Nanobody variants against a ribosomal L51/S25/CI-B8 domain protein

This site asks a binder to cover aromatic and aliphatic side chains while accommodating the charged residues and backbone polar groups that lie among them. It spans helices, strands and loops of a ribosomal protein L51/S25/CI-B8 domain protein from Oligohymenophorea. The structures and binding effects described here all come from computational prediction, and none is measured.

Target sequence: MSSWQKLIGTNLRELRFVFCQNSQRSLGLRNYIAKNYWNLKNQNPNFPLIVRECEEADPYIIARYQYGVEKKAFAANNNEAEIENIIKTLVEQSNKVNNQMQK

Starting nanobody sequence: QVQLVETGGGLVQPGGSLRLSCTASGFTFRRFLMNWVRQAPGKGLEWLSGIFGGGGVKYYADSVKGRFTISRDNAKNTLYLQMNSLQPDDTAVYFCARDDPESTRNELDYWGQGTQVTVSS

Co-folded model of the target and the binder:
Amino acid sequence: MSSWQKLIGTNLRELRFVFCQNSQRSLGLRNYIAKNYWNLKNQNPNFPLIVRECEEADPYIIARYQYGVEKKAFAANNNEAEIENIIKTLVEQSNKVNNQMQK
Amino acid sequence: QVQLVETGGGLVQPGGSLRLSCTASGFTFRRFLMNWVRQAPGKGLEWLSGIFGGGGVKYYADSVKGRFTISRDNAKNTLYLQMNSLQPDDTAVYFCARDDPESTRNELDYWGQGTQVTVSS
Repeated sequence: MSSWQKLIGTNLRELRFVFCQNSQRSLGLRNYIAKNYWNLKNQNPNFPLIVRECEEADPYIIARYQYGVEKKAFAANNNEAEIENIIKTLVEQSNKVNNQMQK
Repeated sequence: QVQLVETGGGLVQPGGSLRLSCTASGFTFRRFLMNWVRQAPGKGLEWLSGIFGGGGVKYYADSVKGRFTISRDNAKNTLYLQMNSLQPDDTAVYFCARDDPESTRNELDYWGQGTQVTVSS
């Protein structure tokens, strides 16, 4: 288990995934969720891990931070490993995002 | 009224197979993540598998991966669990349970009554 996955509930206030059930553009995100959803929920039992299936949607990921700031990352045509890196970046950038709100 | 009714349990020999069904009513089935959970005699609940509303995204606990296959038929409001290579320690009551994937809490909100699976010579 990577150390950043344990920080999801600490660093973020919510994580949302939006994707299309059938499109090739969403395949990478679907594969990531299929492999990791169980573990992420179990490691973060009180953390809002929201998954929304939307017909014909382009896939994206939203992270919500301490002061209600949301960051959106587009996920279309990314493979599973690229999706993981997107999520890792969203989790690890919480200090940068929160410092910007202090300005 | 939300209802979940499991069927397909029974007695099977080790190495055998069973297919469980869960018929859902009282809610928009295709919108919900559905799960199978079991409880062996004298033990706690064990989450086995889940499947998202569209049916293409599935997950499995390590203990059943490769042996169990989850599926759903949204036209029939039915969830399935195909169980292969059954062992005596798979003996349990098997529940289907509903999860709202848009909820802010990570919990199963409605459960069926369960169906007994017994793996014995």

Residues are numbered sequentially along each chain, not by an antibody scheme. In the starting model, the nanobody's CDR2 sits against target Phe19, Arg30, Ile33, Ala34, Tyr37, Trp38, Val51 and Glu53. CDR3 reaches target residues between Lys41 and Val51, while binder Leu33 and Trp47 rest on target Tyr37 and Trp38, respectively. Each trial makes one change to the binder and is compared with the baseline, the best design up to that point.

The change p.Val57Glu, in CDR2, is predicted to diminish binding sharply. Valine nestles against target Phe19, Arg30 and Ala34, whereas the glutamate variant cannot be placed reliably on the target. Burying a carboxylate in this largely nonpolar patch probably costs more than the nearby arginine can repay.

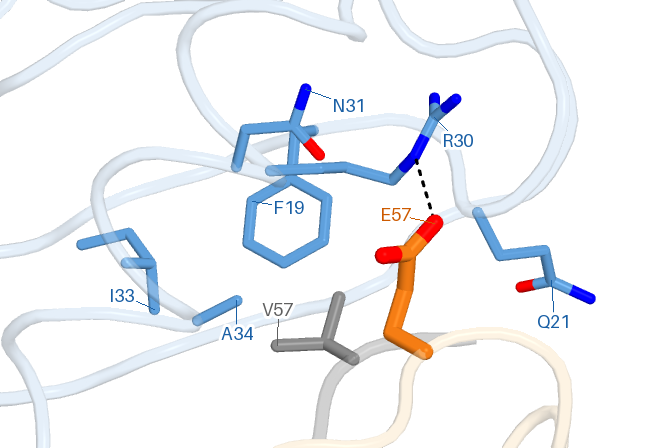
Binder p.Val57Glu, with the old side chain in gray, the new one in orange, and target residues including Phe19, Arg30 and Ala34 in blue. Dashes in these pictures mark polar contacts in a single prediction; some don't hold up in repeat predictions, and the text doesn't count them.

In the same loop, p.Gly55Ser is predicted to diminish binding. The glycine has no consistent contact with the target, yet serine leaves the binding mode uncertain. Contacts do not explain this, although the loop may need a backbone shape that glycine adopts more easily.

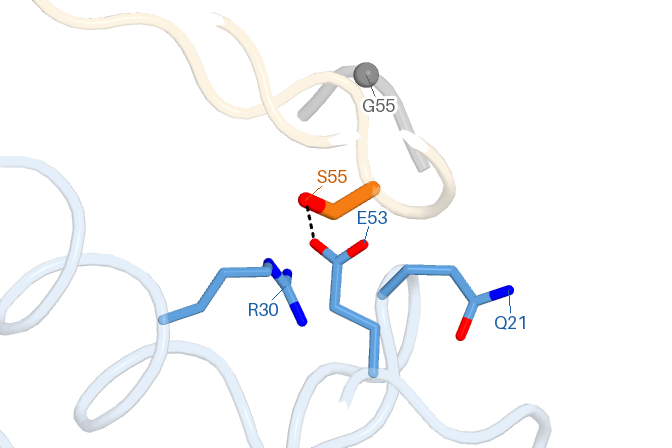
Binder p.Gly55Ser with target Gln21, Arg30 and Glu53.

In CDR3, p.Asn106Val leaves predicted binding about the same. Asparagine hydrogen-bonds to target Lys41 and the backbone of Asn44 and Phe47, and lies against Lys41 and Pro45. Valine keeps only the Pro45 contact, and binder Glu102 loses its packing against target Ile50. The hydrogen bonds may offer little advantage over bonds to water.

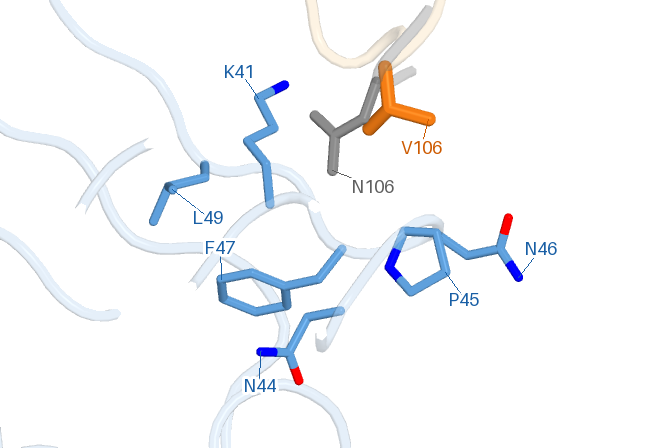
Binder p.Asn106Val with target Lys41, Asn44, Pro45 and Phe47.

Nearby, p.Thr104Met is predicted to have little effect. Both side chains rest on target Pro48, so the longer methionine finds no additional partner.

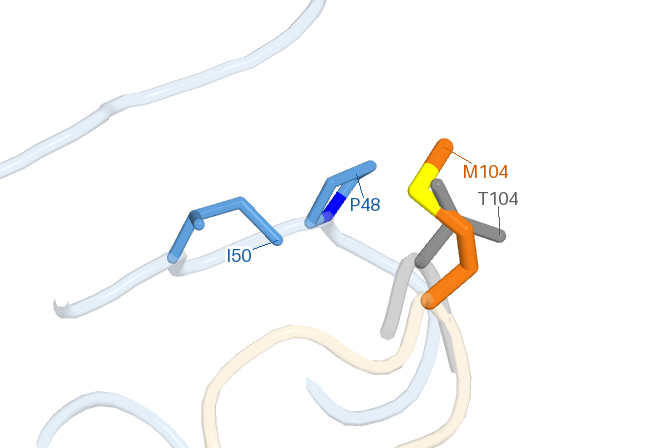
Binder p.Thr104Met with target Pro48 and Ile50.

Back in CDR2, p.Phe52Leu is predicted to diminish binding. The phenyl ring spans target Ile33, Tyr37 and Val51, and with leucine no dependable complex emerges. Since both residues are hydrophobic, the breadth and flatness of the ring probably matter.

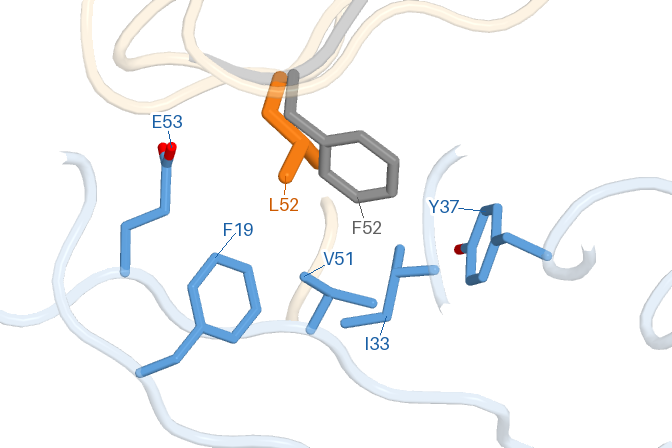
Binder p.Phe52Leu with target Ile33, Tyr37 and Val51.

The CDR3 change p.Pro101Ile is predicted to diminish binding. Proline's backbone hydrogen-bonds to that of target Val51, in a strand, while the variant's placement is uncertain. Isoleucine has the same carbonyl to offer, so proline's contribution may be to hold it in position.

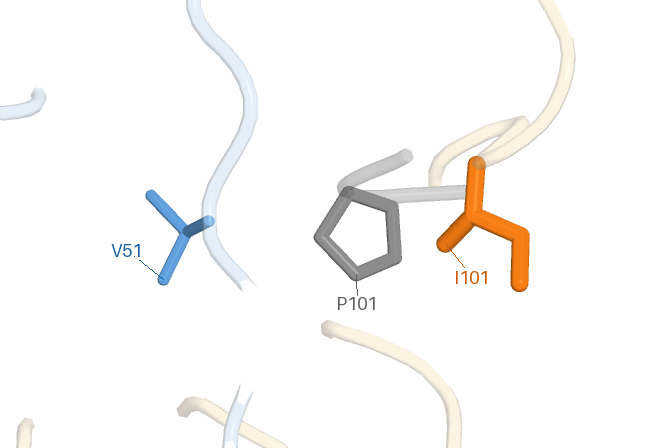
Binder p.Pro101Ile, laid onto the earlier design's pose, with target Val51.

With p.Gly56Ser in CDR2, predicted binding is essentially unchanged. Glycine only grazes target Gln21, and serine adds a hydrogen bond to that residue's backbone. The bond brings no evident advantage, and the starting design remains the baseline.

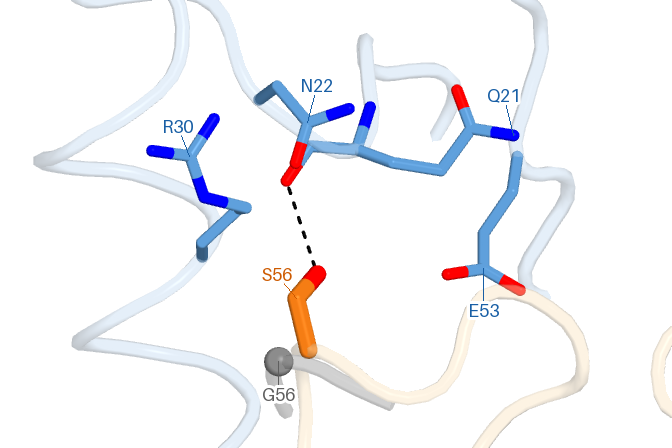
Binder p.Gly56Ser with target Gln21 and Asn22.

In CDR3, p.Asp99Met is predicted to boost binding and enters the baseline. Aspartate forms a salt bridge with target Lys41, whereas methionine just brushes Tyr37 and Lys41. Binder Glu102 also stops packing against target Ile50. The contacts alone do not explain the gain, but stripping water from the aspartate may cost more than its salt bridge returns.

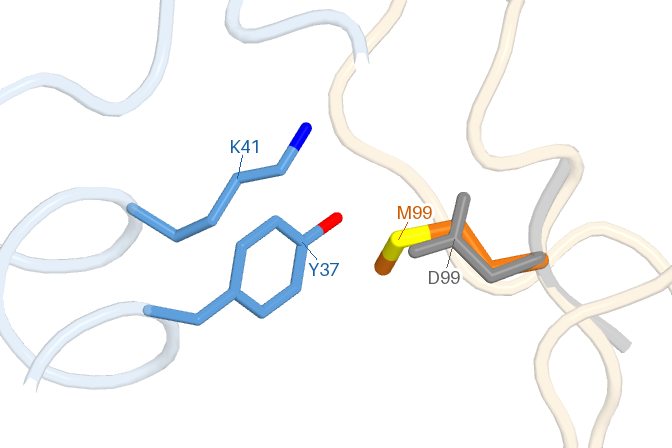
Binder p.Asp99Met with target Tyr37 and Lys41.

The CDR2 change p.Gly53Lys is predicted to diminish binding greatly. The glycine backbone hydrogen-bonds to target Glu53, and the lysine variant has no well-defined position on the target. Although its charge complements the glutamate, lysine probably crowds or reshapes this closely approaching loop.

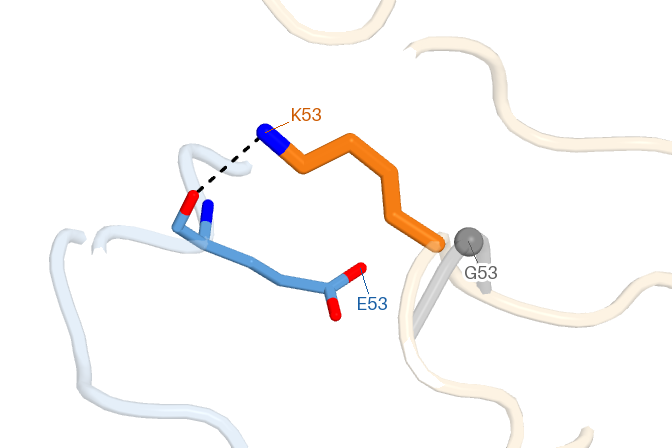
Binder p.Gly53Lys with target Glu53.

Further along CDR2, p.Val57Leu is predicted to diminish binding severely. In this baseline, valine fits against target Phe19, Arg30, Ile33 and Ala34, while leucine yields no trustworthy arrangement. Together with the glutamate result, this suggests that hydrophobicity is insufficient and that the patch suits valine's short, beta-branched shape.

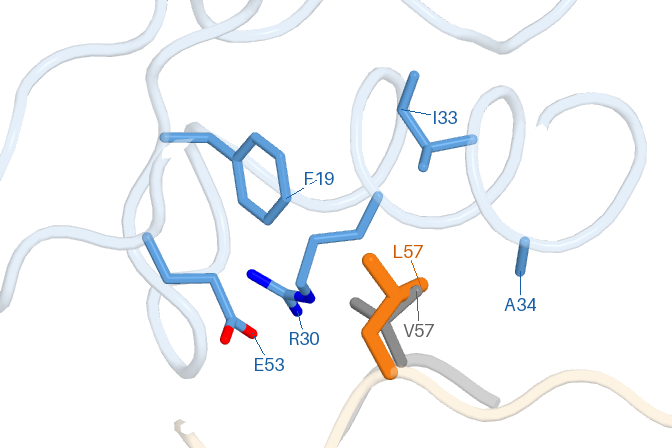
Binder p.Val57Leu with target Phe19, Arg30, Ile33 and Ala34.

Also in CDR2, p.Tyr59Asn is predicted to boost binding greatly and is carried forward. Tyrosine lies against target Tyr37 and Trp38. Asparagine keeps the Trp38 contact and hydrogen-bonds to the backbone of target Ala34, while binder Phe52 now reaches Trp38 too. The smaller amide may let the loop settle more snugly against the helix.

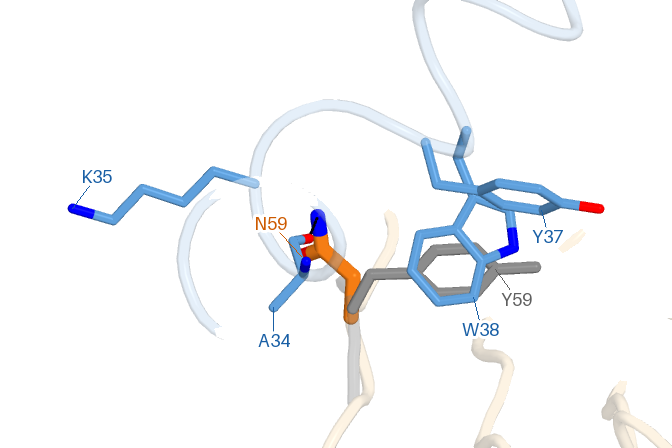
Binder p.Tyr59Asn with target Ala34, Tyr37 and Trp38.

At the base of CDR2, p.Gly50Ile is predicted to diminish binding sharply. Glycine scarcely meets target Trp38, and isoleucine presses on Tyr37. Binder Phe52 gains contact with target Glu53, binder Met99 with target Trp38, and binder Asn106 forms a backbone hydrogen bond with target Pro45. However, binder Phe52 and Asn59 both lose their packing on Trp38, and binder Val57 loses target Ile33. The added bulk appears to disrupt contacts worth more than those it creates.

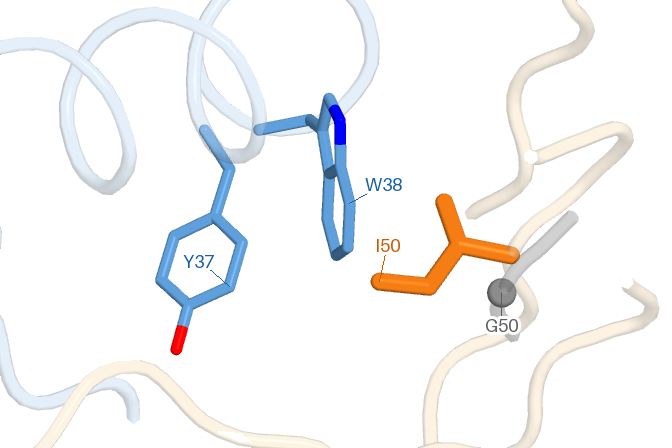
Binder p.Gly50Ile with target Tyr37 and Trp38.

The CDR2 change p.Gly56Thr is predicted to boost binding and joins the baseline. Glycine has no persistent target contact here, while threonine hydrogen-bonds to the backbone of target Gln21. Serine makes that bond without benefit, so threonine's branching may help by steadying the loop. The two trials use different baselines, however, which could also account for the difference.

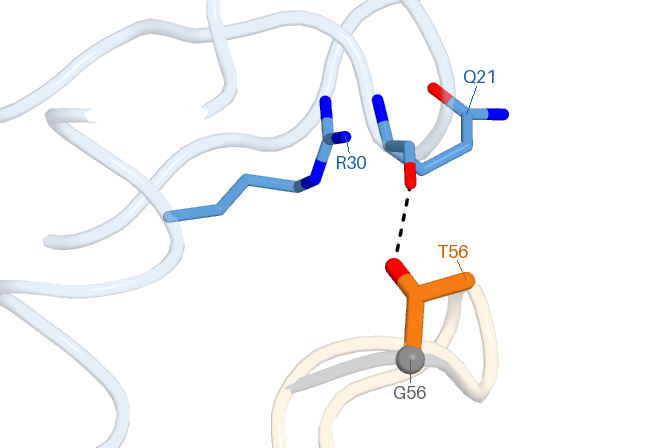
Binder p.Gly56Thr with target Gln21 and Arg30.

Restoring the starting residue with p.Asn59Tyr is predicted to diminish binding. Tyrosine still meets target Trp38, but the hydrogen bond to target Ala34 disappears, as does the packing of binder Phe52 on Trp38. This reversal supports the earlier reading of asparagine's role, and Asn59 stays.

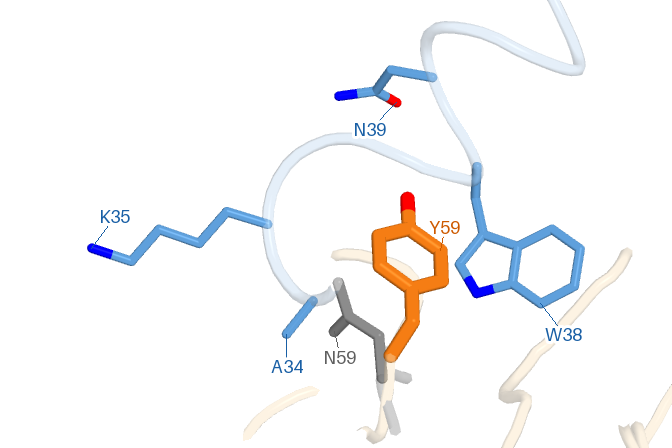
Binder p.Asn59Tyr with target Ala34 and Trp38.

In CDR3, p.Asn106Gln makes no appreciable difference to predicted binding. Both amides hydrogen-bond to target Lys41 and the backbone of Leu49. Glutamine lacks asparagine's additional backbone bond to Lys41, and its packing shifts from that lysine to target Pro48 and Leu49. As with valine, the position seems tolerant, and the baseline keeps asparagine.

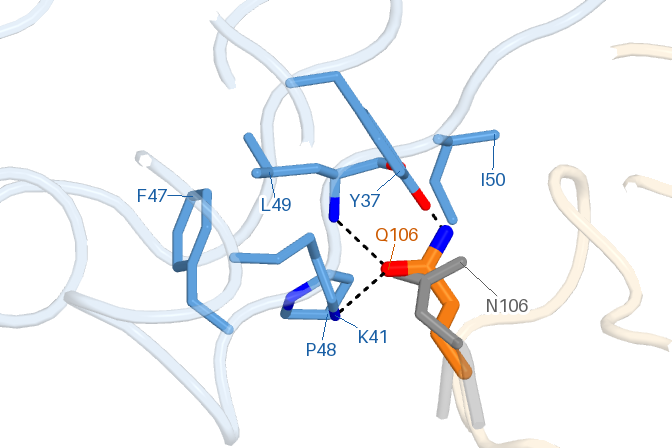
Binder p.Asn106Gln with target Lys41, Pro48 and Leu49.

The CDR2 change p.Gly54Tyr is predicted to be roughly neutral and is not retained. Glycine's backbone hydrogen bond to target Glu53 gives way to tyrosine packing against Gln21 and Glu53. The exchange may be an even one, and it suggests that neighboring glycines can differ widely in their tolerance of side chains.

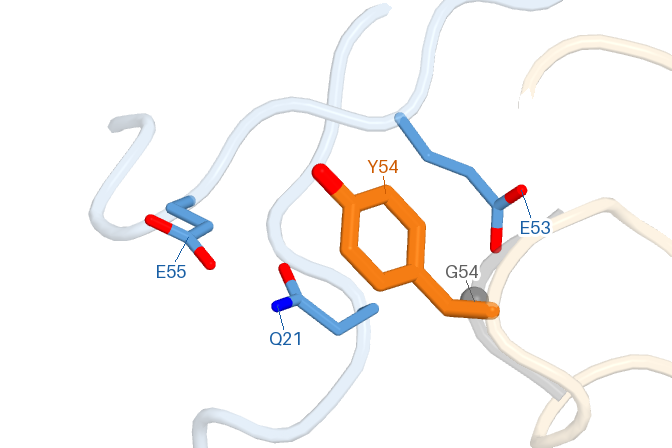
Binder p.Gly54Tyr with target Gln21, Glu53 and Glu55.

In CDR1, p.Asn35Glu is predicted to boost binding and becomes part of the baseline. Asparagine makes only glancing contact with target Trp38, whereas glutamate forms a hydrogen bond to it. The extra methylene plausibly brings an acceptor within reach of the indole NH.

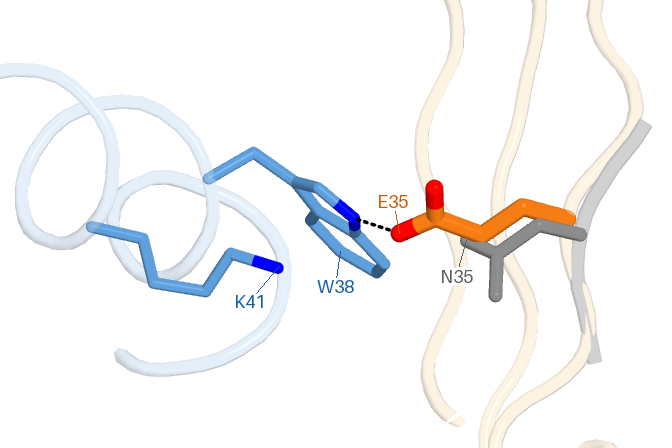
Binder p.Asn35Glu with target Trp38 and Lys41.

With p.Glu102Ser in CDR3, predicted binding holds about level, and the baseline stands. Glutamate leans on target Arg52, while serine only skims Ile50, Val51 and Arg52. Despite the opposite charges, the glutamate's contact with arginine seems to contribute little.

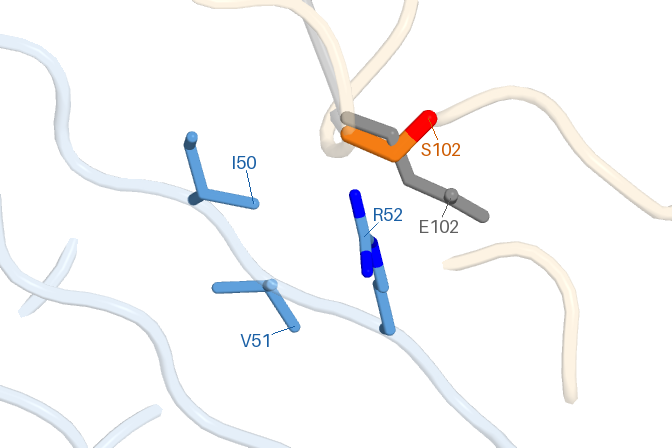
Binder p.Glu102Ser with target Ile50, Val51 and Arg52.

The best design of the series combines p.Asn35Glu, p.Gly56Thr, p.Tyr59Asn and p.Asp99Met. It is predicted to bind far better than the starting nanobody, and its interface is modelled with confidence.

Final sequence: QVQLVETGGGLVQPGGSLRLSCTASGFTFRRFLMEWVRQAPGKGLEWLSGIFGGGTVKNYADSVKGRFTISRDNAKNTLYLQMNSLQPDDTAVYFCARMDPESTRNELDYWGQGTQVTVSS

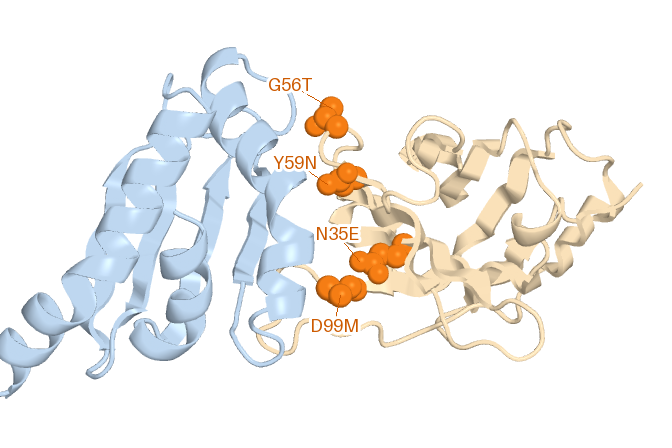
The whole final complex, with the target in pale blue, the binder in pale orange and the side chains that differ from the start as orange spheres.

The predictions favor a binder that fits closely around target Ile33, Ala34, Tyr37 and Trp38. CDR2 appears to carry much of this interface, preferring an aromatic ring at binder position 52, a compact valine at 57, and threonine at 56 and asparagine at 59 to hydrogen-bond with the target backbone. Binder Glu35 gives target Trp38 a polar partner, while binder Leu33 and Trp47, neither of them varied, pack around it. In CDR3, the predictions favor proline at 101 and methionine over aspartate at 99.

Binder positions 54, 102, 104 and 106 tolerate the alternatives tried, without predicted gain. The changes to avoid are added bulk at binder Gly50, Gly53 and Gly55, a longer or charged side chain at 57, tyrosine at 59, and loss of the ring at 52 or 101. An added hydrogen bond is most likely to help where it preserves the close fit of CDR2 against the target.